# Reading a minibinder's interface with a DinB-like protein

The target was a DinB-like domain-containing protein from Paenibacillus: MESSLIFDQLAFARKNTLRILEGLTESDATRIPENFRNHILWHAGHIYLVQERFAFMLHGFDAQLPESFMTLFAAGTTPLTWTETPPSMSEVIDRLGQQQQRIQTALADKFADKALSPYTTSSGFRLETIGEFLNFTLYHEGMHISTIKHYKMLLNL

The starting design was an 84-residue minibinder: MTREQLLIYFAPEPNAEAEEKGLASVTYTEEDDKAAAAALQAFADEFGITVGEVYVAIRRALRSGELSVEDLSLESIREFLRNR

The predicted pose of the binder on its target:
């Protein structure tokens, strides 16, 4: 599989993420729809966190991930119980906007390299190479793009 | 959570020797991420500190050796936090 195709797809997915976040206020981003346990800011931070872990941390590379992102945005966290001030939506958007270039620059020639920490997704698919991790993040970001779109509909945004 | 799963979530830096022999055979899933997040919250509640303080304390202790990589468990983490 050509690594250039995956990086083009990652860039396309990220462009769509940034487009759906465009124009949202900080207040809009932190509204929790009725019967849900999180909000748009959480999903945006979660997209960034998972991409940073899957591209860098789980392979032993330097990541740009403040420690608070793990406690605010990791799977299983919820804004309903946050005890720390989250980053602003504008900070998360800035990080999202810079992340793809960092990944392409660092990993363009490492696609077939083995991950330091293998991972099995919740659906049972095992990821063992850096390329497999990056490829999975297309699916992962797509799921959260869809959730954000639904949240915008539920909140009349 | 096993020692290896806890190291995947909490280790401040890769331990190449232990990770090459232990972590390559580990099954780690999103459910383990959720279990770790729940444990952090439970520790924060038990000791009256923030989840962020728990997370940072664990990683710092692993880096310094105050918390043993060899014997890492939820119980050893709880004991470390109790004795801070």
């Amino acid at each position: 599989m050509e690594s250039s195709l995956i990086f083009d797809q990652l860039a396309f997915a990220r462009k769509n993420t940034l487009r759906i976040l465009e124009g949202l206020t900080e207040s809009d981003a932190t509204r929790i729809p009725e019967n849900f346990r999180n909000h748009i800011l959480w999903h945006a931070g979660h997209i960034y966190l998972v991409q940073e872990r899957f591209a860098f941390m789980l392979h032993g590379f330097d990541a740009q991930l403040p420690e608070s992102f793990m406690t605010l945005f990791a799977a299983g966290t919820t804004p309903l119980t946050w005890t720390e001030t989250p980053p602003s939506m504008s900070e998360v958007i800035d990080r999202l906007g810079q992340q793809q270039q960092r990944i392409q620059t660092a990993l363009a020639d490492k696609f077939a390299d083995k991950a330091l920490s293998p991972y099995t997704t919740s659906s049972g698919f095992r990821l063992e190479t850096i390329g497999e991790f990056l490829n999975f993040t297309l699916y992962h970001e797509g799921m959260h793009i869809s959730t954000i779109k639904h949240y915008k509909m539920l909140l009349n945004l | 959570m096993t020692r290896e799963q806890l190291l995947i979530y909490f280790a401040p830096e890769p331990n190449a020797e232990a990770e090459e022999k232990g972590l390559a055979s580990v099954t780690y899933t999103e459910e383990d991420d959720k279990a770790a997040a729940a444990a952090l919250q439970a520790f924060a509640d038990e000791f009256g500190i923030t989840v962020g303080e728990v997370y940072v304390a664990i990683r710092r202790a692993l880096r310094s050796g105050e918390l043993s990589v060899e014997d890492l468990s939820l119980e050893s983490i709880r004991e470390f936090l109790r004795n801070r």

The site spanned three parts of the target. Its strand at Tyr119 and Thr120 met a binder loop, its Arg53, Ala75 and Gly76 faced the binder's third helix, and its helix bearing Glu67, Met70 and Thr71 lay against the binder's fourth.

All structures and binding changes here were computed, not measured in the lab. Each variant was built on and compared with the best design so far, called the working design.

## The loop, the third helix and their neighbors

The first variant put glutamate in place of Thr27 and tryptophan in place of Tyr28, and modeling suggested much looser binding. Thr27 had only grazed the target, but Tyr28 had rested on target Tyr119 and hydrogen-bonded, backbone to backbone, with target Thr120. The larger ring may have upset that pairing, though no reliable complex emerged to show it.

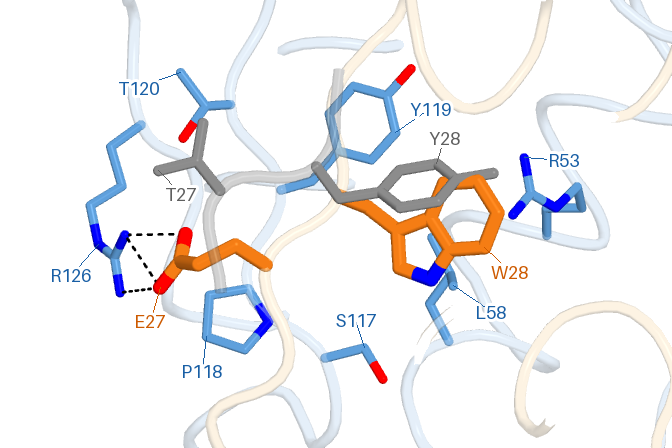
Tryptophan in place of Tyr28 and glutamate in place of Thr27 near target Tyr119, Thr120 and Arg126, with old side chains gray, new ones orange and target residues blue. Here and below, any dashes link polar atoms that lie close in one sampled model; the discussion ignores those that don't recur across predictions.

A variant with alanine in place of Pro14 and lysine in place of Glu30 was expected to bind far less tightly. It could not be placed with confidence. Pro14 had lacked a steady contact, whereas Glu30 had hydrogen-bonded to target Tyr119 and Ser122, making the charge reversal the likelier cause.

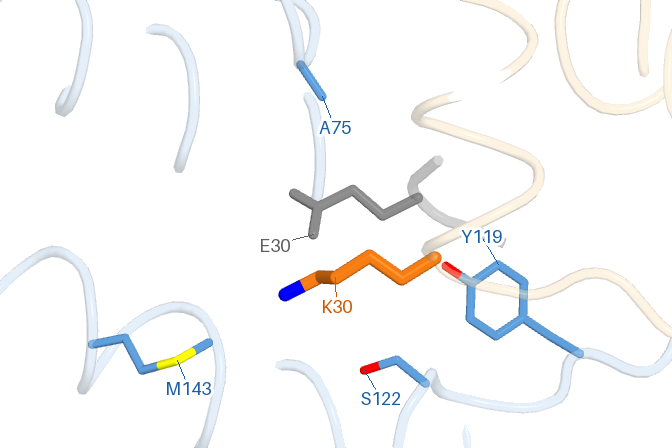
Lysine in place of Glu30, near target Ala75, Tyr119 and Ser122.

Evaluating histidine in place of Leu23 with glutamine in place of Lys34 gave poorer predicted binding. Position 23 stayed peripheral, and glutamine lay against target Ala75 and Gly76 as lysine had. Nearby, however, the binder's Asp33 lost its hydrogen bond to target Tyr119.

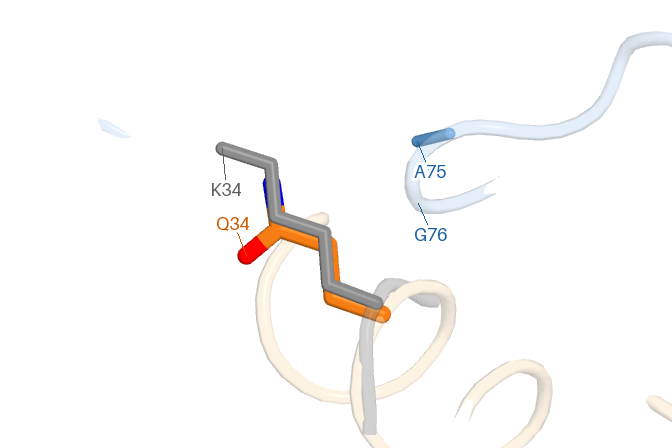
Glutamine in place of Lys34, beside target Ala75 and Gly76.

Arginine in place of Tyr9 and aspartate in place of Glu30 pushed predicted binding sharply downward, leaving no trustworthy arrangement. Tyr9 had leaned on target Met70, a greasy partner perhaps ill suited to arginine. Aspartate kept Glu30's charge but may have lacked its reach.

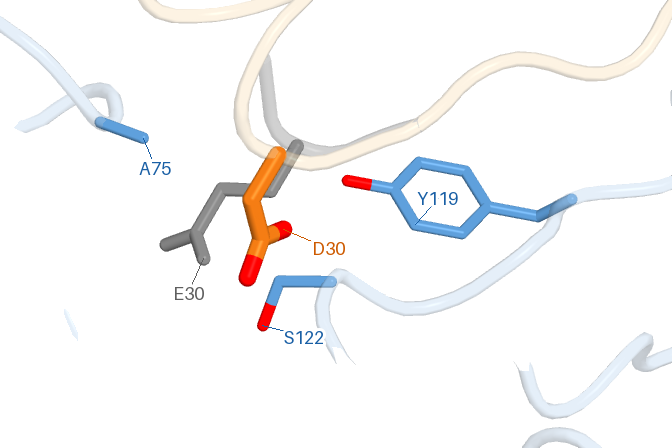
Aspartate in place of Glu30, overlaid on the earlier design's pose near target Ala75, Tyr119 and Ser122.

Our calculations indicated that glutamate in place of Tyr9 with phenylalanine in place of Tyr28 strongly disfavored complex formation. One mutation replaced the ring beside target Met70 with a charge, and the other removed a hydroxyl from the ring beside target Tyr119. No dependable structure resulted, and their effects could not be separated.

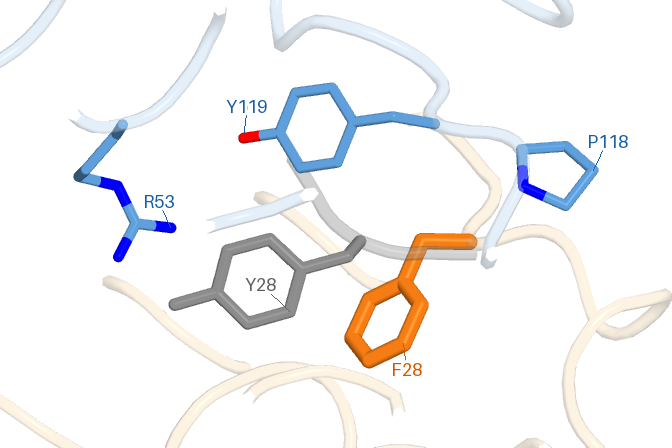
Phenylalanine in place of Tyr28, near target Arg53, Pro118 and Tyr119.

## Across the binder's helices

In our computational screen, serine in place of Glu19 with glutamine in place of Val51 was predicted to strengthen binding. Serine retained the contact with target Leu116. Glutamine sat against target Thr71 as valine had, while adding a hydrogen bond to the backbone of target Thr81 and another from its own backbone to target Thr83. An amide can bond where valine's hydrocarbon cannot, which plausibly helped, although neither mutation was tested alone. Both entered the working design.

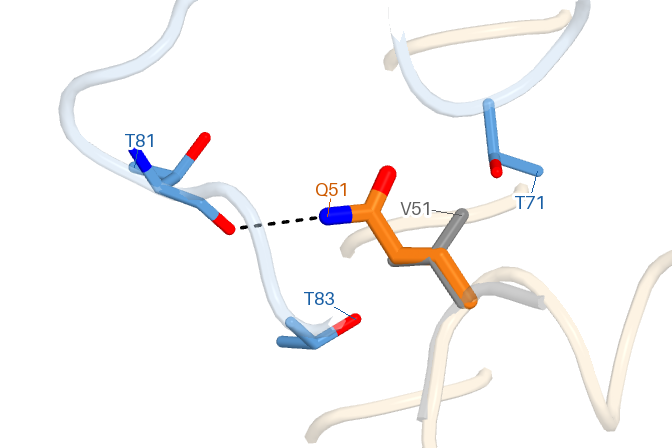
Glutamine in place of Val51, among target Thr71, Thr81 and Thr83.

Modeling suggested that aspartate in place of Lys34 and alanine in place of Val54 greatly loosened binding. The binder's position became uncertain. Short, acidic aspartate may not have covered target Ala75 and Gly76 as lysine had, while trimming Val54, which had no consistent target contact, could have disturbed the binder's fold.

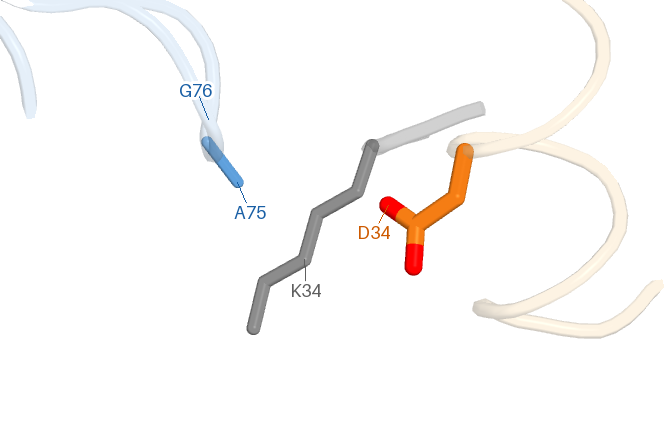
Aspartate in place of Lys34, beside target Ala75 and Gly76.

The variant with glutamate in place of Asp33 was expected to bind much less tightly. The salt bridge to target Arg53 survived, but the hydrogen bond to target Tyr119 disappeared. One extra methylene apparently kept the carboxylate from serving both partners.

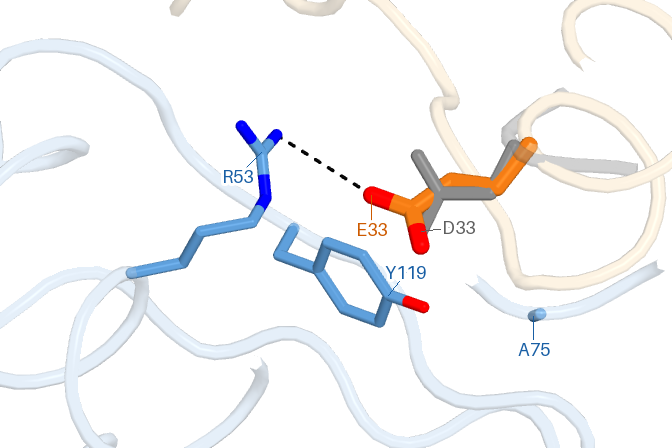
Glutamate in place of Asp33, near target Arg53 and Tyr119.

Assessing glycine in place of Asp33 with lysine in place of the binder's Glu53 gave far poorer predicted binding, with no convincing complex. Glu53 had merely brushed target Glu84. Glycine removed the side chain that engaged target Arg53 and Tyr119, and it tends to destabilize helices, so it was the stronger suspect.

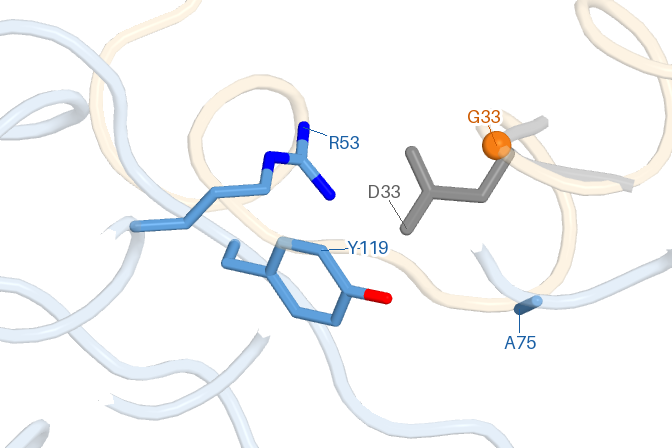
Glycine in place of Asp33, overlaid on the earlier design's pose near target Arg53 and Tyr119.

Tryptophan in place of Ile8 and alanine in place of Ser19 drove predicted binding steeply down. The old residues had touched target Ser117 and Leu116, respectively, and the new ones could not be located reliably. Crowding by the bulky indole was one possible explanation.

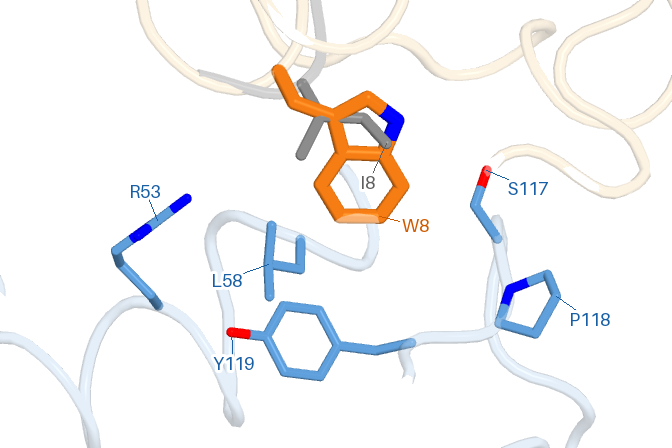
Tryptophan in place of Ile8, near target Leu58, Ser117 and Pro118.

Our calculations indicated that threonine in place of Val56 favored complex formation. Valine had scarcely reached target Glu67, whereas threonine, similar in shape but carrying a hydroxyl, hydrogen-bonded to it. Elsewhere, the binder's Asp33 gained packing against target Tyr119, and its Val26 lost a backbone hydrogen bond to target Arg126. A small polar group seemed to suit this acidic neighbor, and Thr56 joined the working design.

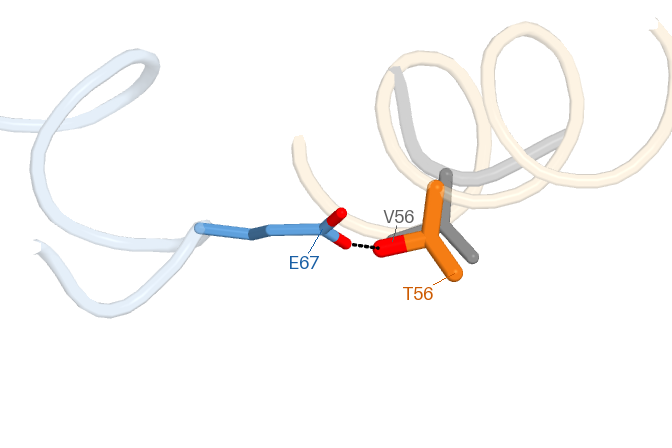
Threonine in place of Val56, beside target Glu67.

## The rings facing target Met70 and Tyr119

In the screen, phenylalanine in place of Tyr9 was predicted to weaken binding. The ring still met target Met70, but the binder's Asp33 no longer nestled against target Tyr119. The hydroxyl may have helped seat the binder, though it had shown no hydrogen bond to the target.

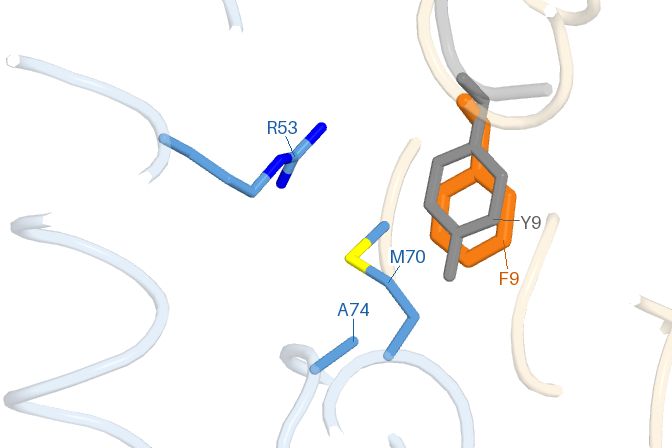
Phenylalanine in place of Tyr9, near target Arg53, Met70 and Ala74.

The modeled complex suggested that phenylalanine in place of Tyr28, this time alone, loosened binding greatly. Local contacts with target Tyr119 and Thr120 persisted and so did not explain the drop. Further off, the binder's Asp33 and Gln41 lost their packing against target Tyr119 and Thr81, respectively, and its Thr50 lost a hydrogen bond to target Glu84. Removing the hydroxyl may have subtly altered the wider fit.

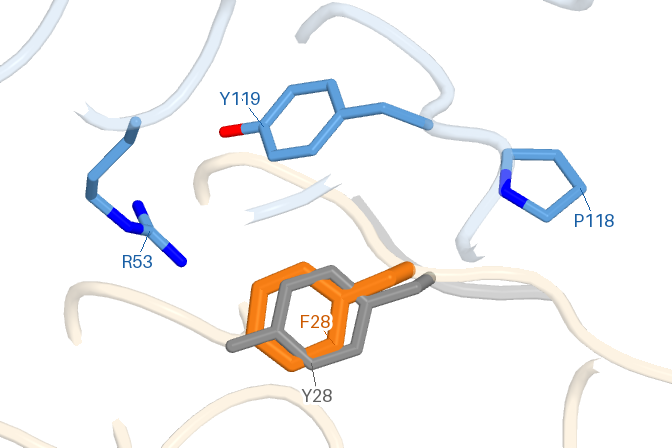
Phenylalanine in place of Tyr28, with target Arg53, Pro118 and Tyr119.

## Along the target from Glu67 to Glu84

A variant with leucine in place of both Gln41 and Gly52 was expected to bind more tightly. Leu41 preserved the contact with target Thr81. Leu52 kept glycine's backbone hydrogen bond to target Glu84 and added packing against target Glu67, Ser68 and Glu84, probably filling unused space, though either leucine could have contributed.

Meanwhile, the binder's Val26 regained its bond to target Arg126, its Thr56 traded the hydrogen bond with target Glu67 for packing, and its Asp33 stopped packing against target Tyr119. Both leucines were carried forward.

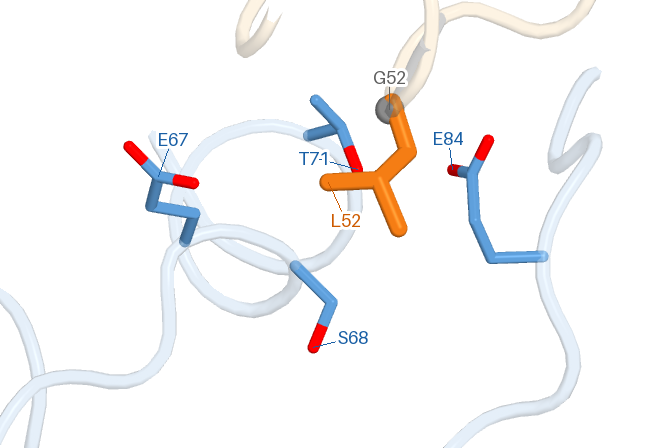
Leucine in place of Gly52, among target Glu67, Ser68, Thr71 and Glu84.

Evaluating leucine in place of Ala37 gave poorer predicted binding. Alanine had sat against target Gly76, and leucine reached target Thr77 as well. New contacts appeared at binder positions 12, 13 and 23, but the binder's Pro14, Val26 and Leu41 lost their respective interactions with target Gly60, Arg126 and Thr81. The added bulk may have acted as a wedge.

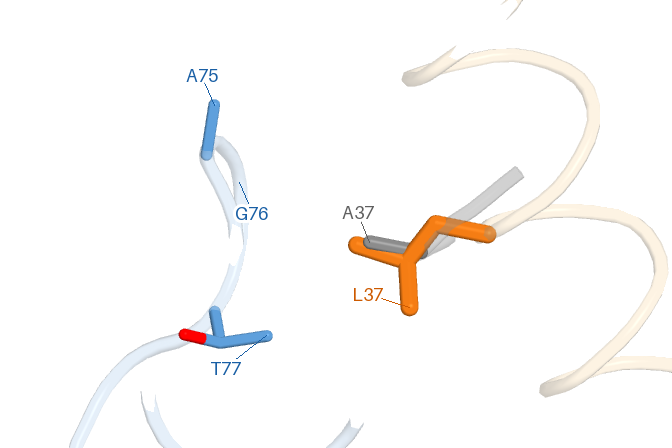
Leucine in place of Ala37, beside target Ala75, Gly76 and Thr77.

Glutamine in place of Lys34 with phenylalanine in place of Leu40 moved predicted binding downward. Glutamine again covered target Ala75 and Gly76, while position 40 lost its glancing contact with target Thr71. These small differences did not clearly account for the result.

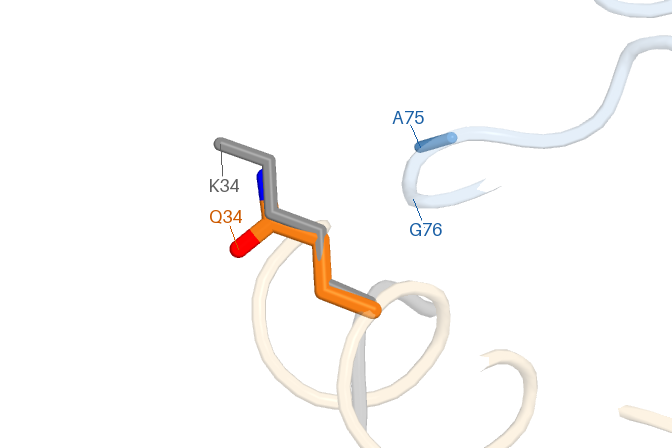
Glutamine in place of Lys34, with target Ala75 and Gly76.

Our calculations indicated that methionine in place of Lys34 with phenylalanine in place of Gln51 strongly disfavored complex formation. Both kept their packing partners, but position 51 lost its hydrogen bonds to target Thr81, Thr83 and Glu84. The binder shifted, giving up packing at target Gly60 and hydrogen bonds to target Arg126 and Tyr119. Replacing an amide with a large nonpolar ring was a plausible cause, though methionine may have shared the blame.

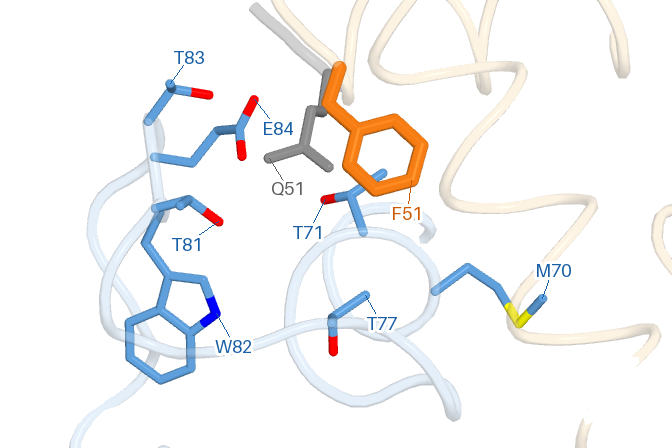
Phenylalanine in place of Gln51, near target Thr71, Thr81, Thr83 and Glu84.

## The whole interface

The best design overall carried Ser19, Leu41, Gln51, Leu52 and Thr56. Its interface was modeled with confidence, and it was predicted to bind far better than the starting design.

Its sequence was: MTREQLLIYFAPEPNAEASEKGLASVTYTEEDDKAAAAALLAFADEFGITQLEVYTAIRRALRSGELSVEDLSLESIREFLRNR

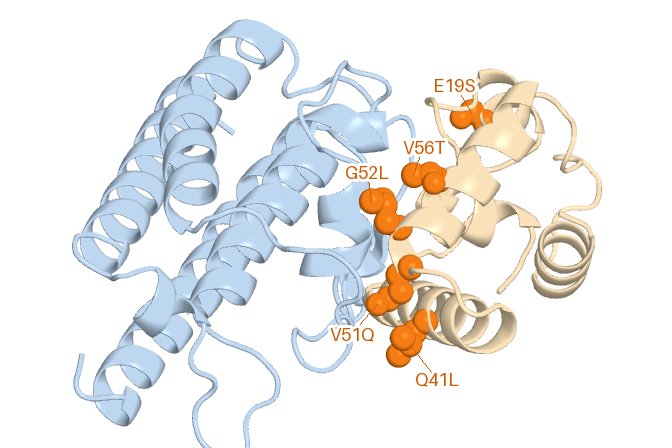
The final complex, with the target pale blue, the binder pale orange and side chains that differ from the start as orange spheres.

At the center of the site, the predictions favored keeping the binder's original chemistry: tyrosine at 28, hydroxyl included, against the target strand, and aspartate at 33 to engage both target Arg53 and Tyr119. They also preferred tyrosine at 9 beside target Met70 and a small alanine at 37 against target Gly76. The binder's Glu30 and Lys34 looked worth keeping, although they were only changed alongside other residues.

The room for predicted improvement seemed to lie mainly along the fourth helix: glutamine at 51 to hydrogen-bond with the target's loop, leucine at 52 to fill the space beside it, and threonine at 56 next to target Glu67. Of these, only threonine was tested alone.

The predictions argued against lengthening Asp33, enlarging Ala37 or removing the hydroxyl from Tyr9 or Tyr28, and, less directly, against a charge at 9 or an aromatic ring at 51. They favored a binder that left the closely fitted center intact and added well-sized contacts beside it.